# Shaping a minibinder for a DUF3846 protein

The target is a bacterial DUF3846 domain-containing protein, possibly one domain of a longer chain.

Target sequence: MATLIKPDGEQLSVTPKNEIFTLEEMYDLLECSCVQIIQLHDGRIMWIDENGKLKRHFINPIATVLLEMAGGGPGDYIAGSALITDSNEID

Its site centers on a largely nonpolar helical stretch: P61, I62, T64, V65, L66, E68 and M69. Nearby lie loop residues P7, D8 and I59 and strand residues G9, Q11 and R44.

The starting minibinder, 63 residues long: SFTAEQRAKVLRGVLRGVFPDELSEEEIEEKVAYEMEEIDKKETEEERDALFMEILKEILMQQ

Computed backbone of the complex, before any changes:
């Protein structure tokens, strides 16, 4: 089971149609056409819109803190939604 | 910067996500009210946002 984190703090439980998320499912959830991976400190994977900063997306405070905890650079941030998956839900 | 309403909504969401079986909705609202009061003590919006983000970090470190 994966978690979709919205910029307003809403967290939605989501599941793949067939055991593993497809890129198309991730594009739909993240409302994008290009995704980036951030490996979290606890081994989970955070998926974001690679171009989120270029769009007029709101900053995602929860995802930004998760980025910082994973070793992100000072002042870096996440814009738009973030999908948190276990490593066995992707591939 | 974030509005006070946005900060409170995000705090509720993260507390529900990190402590789903440990905190009742009443306990969540009490903690949100406490943290919002601490944030409101800051003099600038930049300081309020900084404290808000630090509080989120402290909560997320608990998971």
């Amino acid at each position: 089971m994966a978690t979709l984190i919205k910029p307003d703090g809403e967290q939605l439980s989501v599941t793949p149609k067939n055991e593993i998320f497809t890129l198309e499912e991730m594009y739909d959830l993240l409302e994008c056409s290009c995704v980036q991976i951030i490996q979290l400190h606890d081994g989970r994977i955070m998926w974001i819109d690679e171009n989120g900063k270029l769009k007029r997306h709101f900053i995602n405070p929860i995802a930004t803190v998760l980025l910082e905890m994973a070793g992100g650079g000072p002042g870096d941030y996440i814009a738009g939604s973030a999908l948190i998956t276990d490593s066995n839900e992707i591939d | 910067s974030f509005t006070a309403e946005q900060r409170a909504k995000v705090l509720r969401g993260v507390l529900r996500g990190v402590f789903p079986d440990e905190l009742s909705e009443e306990e969540i609202e009490e903690k949100v009210a406490y943290e919002m009061e601490e944030i409101d003590k800051k003099e600038t919006e930049e300081e309020r946002d900084a404290l808000f983000m630090e509080i989120l970090k402290e909560i997320l470190m608990q998971q």

Every structure and binding outcome here is computed, not measured. Each step changes the baseline, the best binder so far, and is compared with it.

## Step 1: M61->F

Problem: Binder M61, in helix 3, only grazes target M69. Is binding preserved with M61->F?

Solution: No, predicted binding falls sharply, and no reliable placement emerges. A rigid aromatic ring may fit poorly where flexible methionine can adapt.

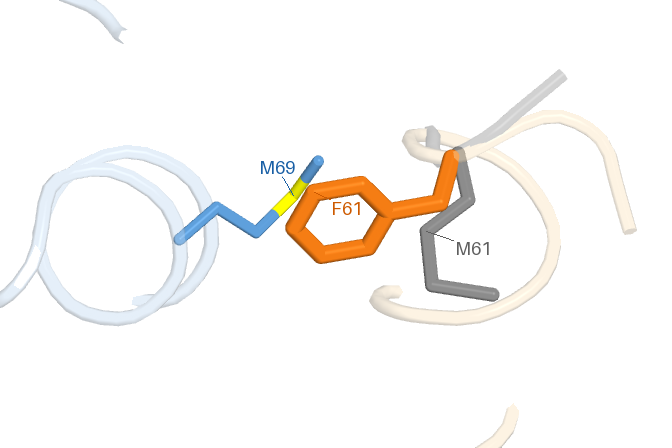
M61->F is overlaid on the baseline pose near target M69, with the old side chain gray, the new one orange and target residues blue. In every panel, a dashed line is a polar contact in that particular model; the discussion ignores those that don't recur across predictions.

## Step 2: L56->A

Problem: Binder L56, in helix 3, rests against target P61 and V65. What is the verdict on L56->A?

Solution: Strongly detrimental in the prediction, with the binder's position left uncertain. Alanine's methyl group probably cannot fill the space between these nonpolar residues.

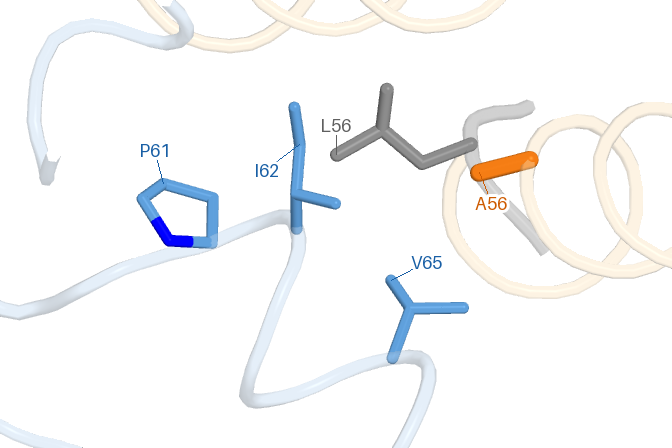
L56->A is shown with target P61, I62 and V65.

## Step 3: K9->D and V10->R

Problem: In binder helix 1, K9 forms a salt bridge with target D8, while V10 touches target D8, G9, P61 and I62. Do K9->D and V10->R help or harm?

Solution: They greatly harm predicted binding, and no dependable complex results. Aspartate may repel target D8, and arginine may push a charge into nonpolar surroundings, but their effects cannot be separated.

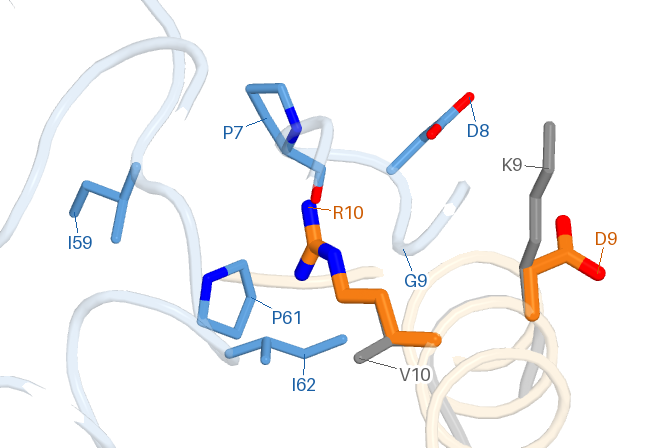
K9->D and V10->R are overlaid on the baseline pose near target D8, G9, P61 and I62.

## Step 4: V14->I and M53->W

Problem: Binder V14, in helix 1, meets target I62, and binder M53, in helix 3, meets target P61 and T64. Does binding survive V14->I with M53->W?

Solution: No, it is predicted to be much reduced, and the docking is uncertain. Both side chains grow, so either could crowd the interface.

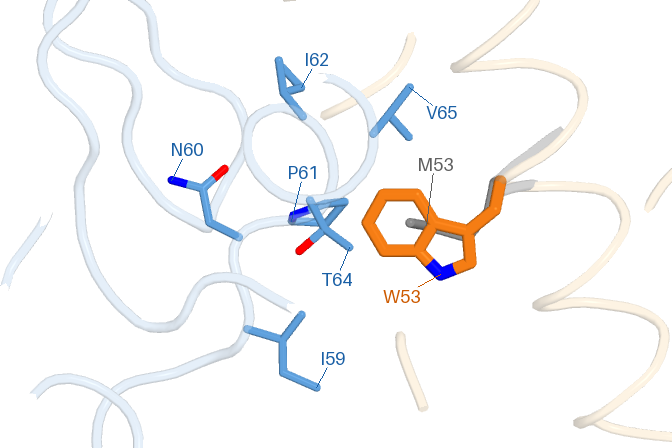
M53->W is overlaid on the baseline pose near target P61, T64 and V65.

## Step 5: Q6->E and M61->L

Problem: Binder Q6, in helix 1, has no lasting target contact, and binder M61 just brushes target M69. What is the verdict on Q6->E with M61->L?

Solution: Strongly beneficial in the prediction, and both changes enter the baseline. Binder L61 settles against target M69, while E6 still has no steady partner. Binder M53 gains target V65, although binder V10 loses target G9, binder L60 loses target M69, and binder G13 loses its backbone hydrogen bond to target Q11. Leucine's nonpolar fit plausibly explains the gain, but neither change is tested alone.

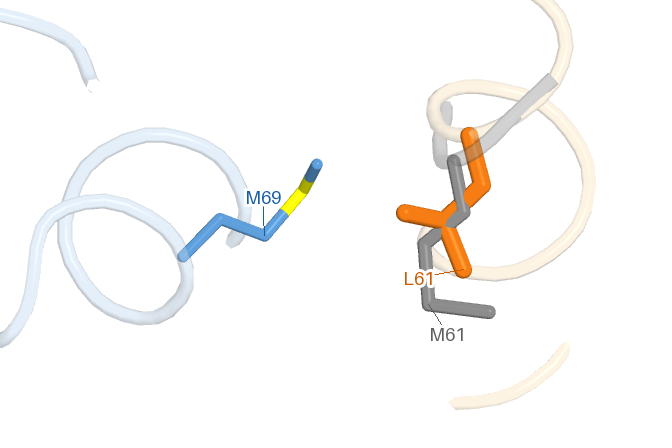
M61->L is shown beside target M69.

## Step 6: F52->L

Problem: Binder F52, in helix 3, lies against target P61. Does F52->L help or harm?

Solution: It severely harms predicted binding, leaving no trustworthy arrangement. Aromatic rings often stack well on proline, and leucine probably cannot replace that flat face.

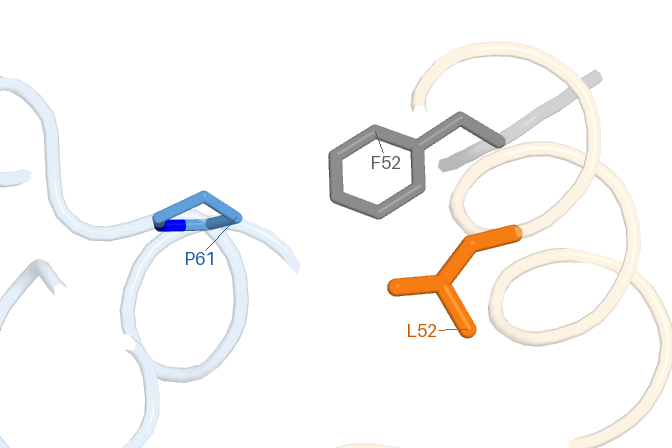
F52->L is shown beside target P61.

## Step 7: G17->Q

Problem: Binder G17, in helix 1, scarcely reaches target Q11. Is binding preserved with G17->Q?

Solution: No, predicted binding drops steeply. Glutamine does make fuller contact with target Q11, so the contacts do not explain the loss.

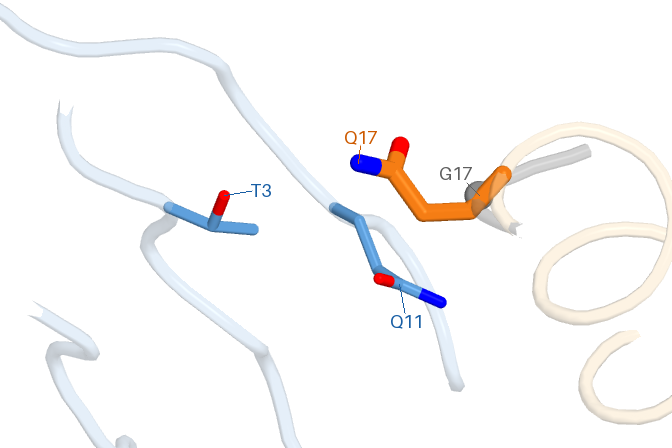
G17->Q is shown with target T3 and Q11.

## Step 8: L60->F

Problem: Binder L60, in helix 3, nestles among target I62, V65 and L66. What is the verdict on L60->F?

Solution: Highly detrimental to modelled binding, with no convincing placement. Phenylalanine is also nonpolar, so its greater bulk and different shape are the likely trouble.

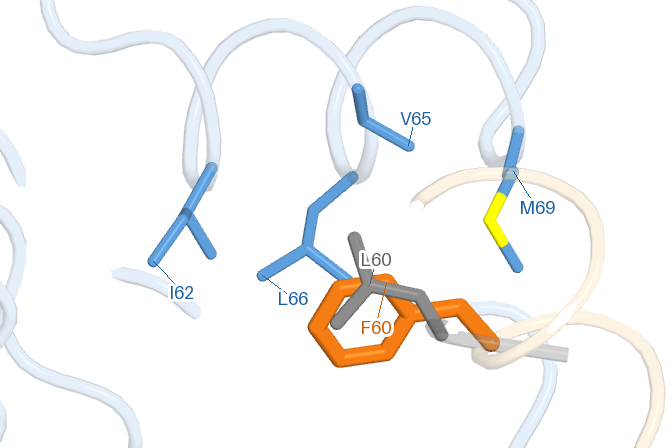
L60->F is shown with target I62, V65, L66 and M69.

## Step 9: V10->M

Problem: Binder V10 now touches target D8, P61 and I62. Does V10->M help or harm?

Solution: It harms predicted binding badly, and the complex is unresolved. Compact valine may suit a space too shallow for methionine's longer chain.

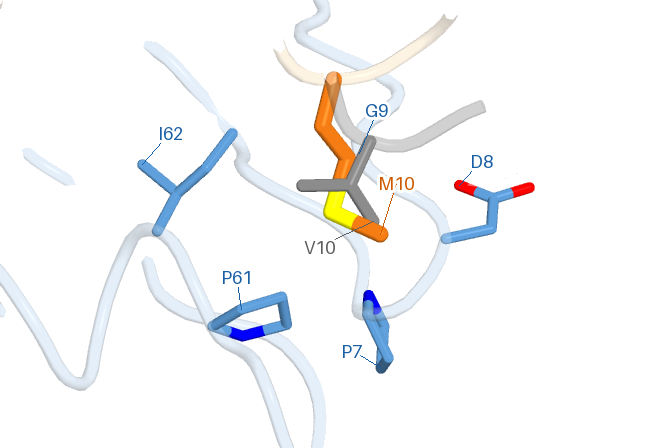
V10->M is shown with target D8, P61 and I62.

## Step 10: F52->I

Problem: Binder F52 still presents its ring to target P61. Is binding preserved with F52->I?

Solution: No, it is expected to be far weaker, and no clear binding mode appears. Isoleucine fares like leucine, suggesting that this position needs the broad ring as well as nonpolar character.

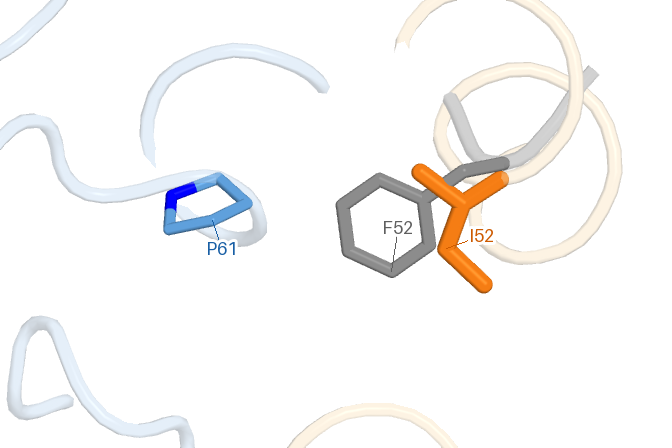
F52->I is shown beside target P61.

## Step 11: K9->G

Problem: Binder K9 lies along target D8 and pairs with its negative charge. What is the verdict on K9->G?

Solution: Very detrimental, as computed. Glycine retains only a faint contact with target D8. Losing the salt bridge probably matters, and glycine may also loosen the helix.

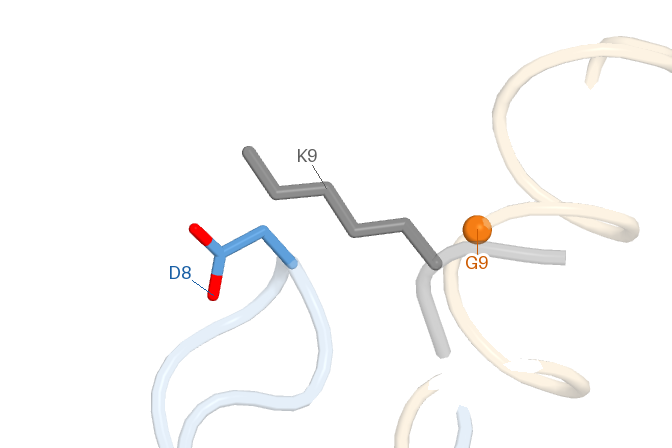
K9->G is shown beside target D8.

## Step 12: L60->S

Problem: Binder L60 covers target I62, V65 and L66. Does L60->S help or harm?

Solution: It greatly harms predicted binding, and the binder cannot be placed with confidence. Small, polar serine probably leaves this hydrophobic patch uncovered.

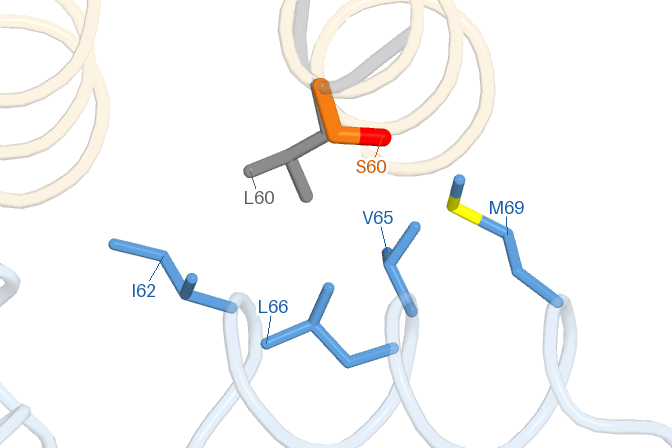
L60->S is overlaid on the baseline pose near target I62, V65, L66 and M69.

## Step 13: M53->F

Problem: Binder M53 contacts target P61, T64 and V65. Is binding preserved with M53->F?

Solution: Preserved and improved, by prediction, so F53 joins the baseline. It keeps the same partners, while binder L60 regains target M69. The ring may cover this surface more snugly than methionine. Tryptophan in step 4 may have been too large, though V14->I clouds that comparison.

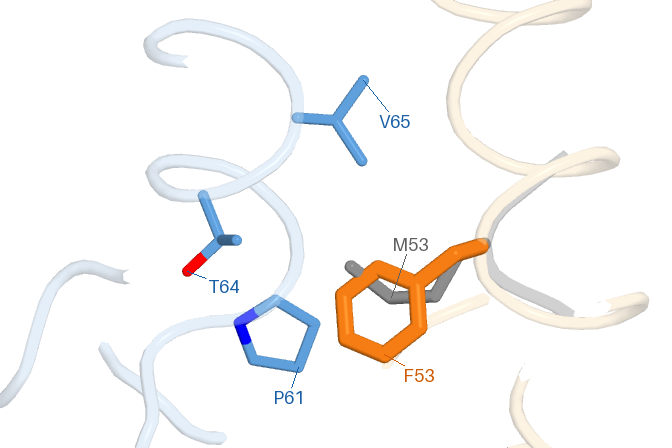
M53->F is shown with target P61, T64 and V65.

## Step 14: L60->V and L61->R

Problem: Binder L60 touches target I62, V65, L66 and M69, and binder L61 also meets M69. What is the verdict on L60->V with L61->R?

Solution: Heavily detrimental to predicted binding, with no reliable docking. Valine may fall short of the patch, and charged arginine may suit methionine poorly. Either could be responsible.

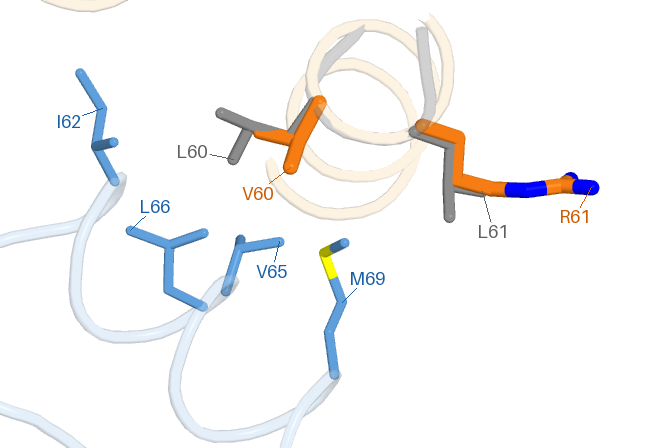
L60->V and L61->R are overlaid on the baseline pose near target I62, V65, L66 and M69.

## Step 15: K9->T

Problem: Binder K9 still makes its salt bridge to target D8. Does K9->T help or harm?

Solution: It harms modelled binding severely, leaving the placement in doubt. Threonine, like glycine, lacks lysine's reach and positive charge, which suggests that the charge pair matters.

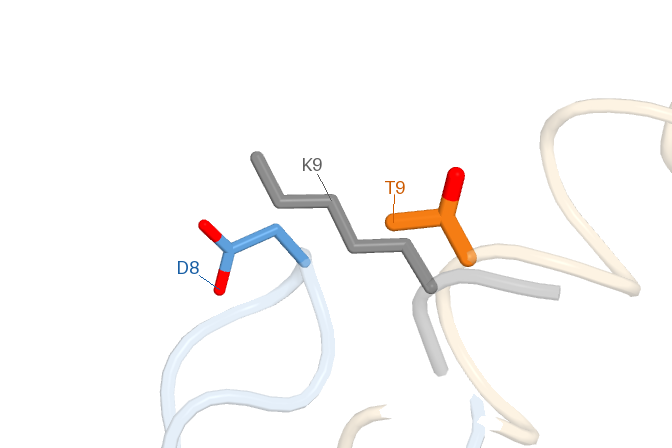
K9->T is shown beside target D8.

## Step 16: L56->R and L61->K

Problem: Binder L56 sits against target P61 and V65, and binder L61 against target M69. Does binding survive L56->R with L61->K?

Solution: No, predicted binding is far poorer, and no credible complex emerges. Both changes bring charge to nonpolar contacts, where shedding water is probably costly, though their shares of the loss are unknown.

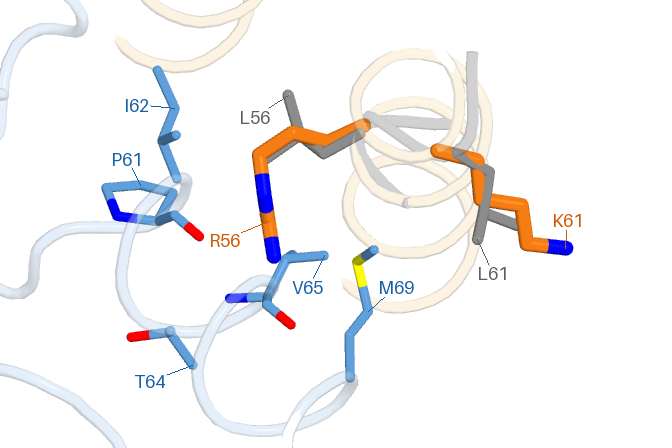
L56->R and L61->K are overlaid on the baseline pose near target P61, V65 and M69.

## Step 17: F2->M and L61->E

Problem: Binder F2, in a loop, touches target I59 and P61, while binder L61 leans on target M69. What is the verdict on F2->M with L61->E?

Solution: Detrimental in the prediction. Binder M2 keeps target P61 but loses I59, and binder E61 hardly meets target M69. Reduced nonpolar contact at either position could explain the decline.

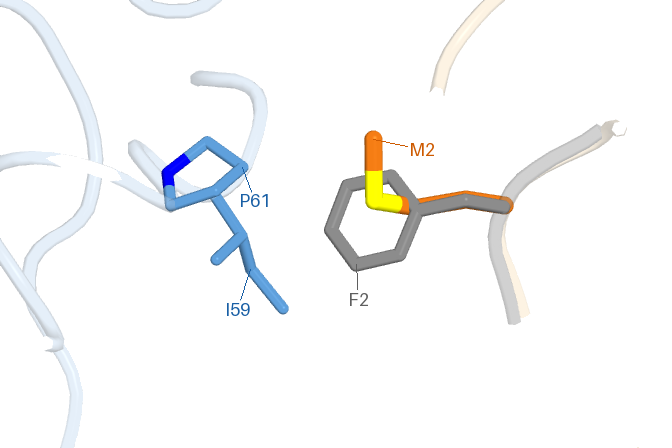
F2->M is shown with target I59 and P61.

## What this target wants

The best design is the baseline from step 13, carrying Q6->E, M53->F and M61->L. It is predicted to bind far better than the start, with a confidently modelled interface.

Final sequence: SFTAEERAKVLRGVLRGVFPDELSEEEIEEKVAYEMEEIDKKETEEERDALFFEILKEILLQQ

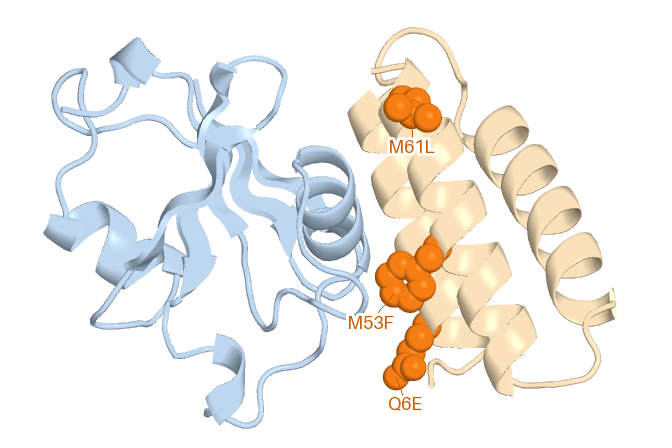
The final complex shows the target in pale blue and the binder in pale orange, with side chains that differ from the start as orange spheres.

The predictions favor a closely fitted nonpolar face on binder helix 3. They prefer phenylalanine at binder position 52, against target P61, and at 53, across target P61, T64 and V65. Leucine suits binder position 56, on target P61 and V65, and position 60, among target I62, V65, L66 and M69. It also appears to suit binder position 61, beside target M69, although that gain comes from a paired change.

On binder helix 1, they favor lysine at 9 to pair with target D8, and compact valine at 10. The best design also keeps binder F2 on target I59 and P61, binder V14 on target I62, and a salt bridge from binder K57 to target E68, none of them tested alone.

The predictions argue against shrinking binder L56 or L60, removing the ring of F52 or the positive charge of K9, and adding bulk at binder positions 10, 17, 60 or 61. The paired changes also suggest keeping charged side chains out of the nonpolar contacts.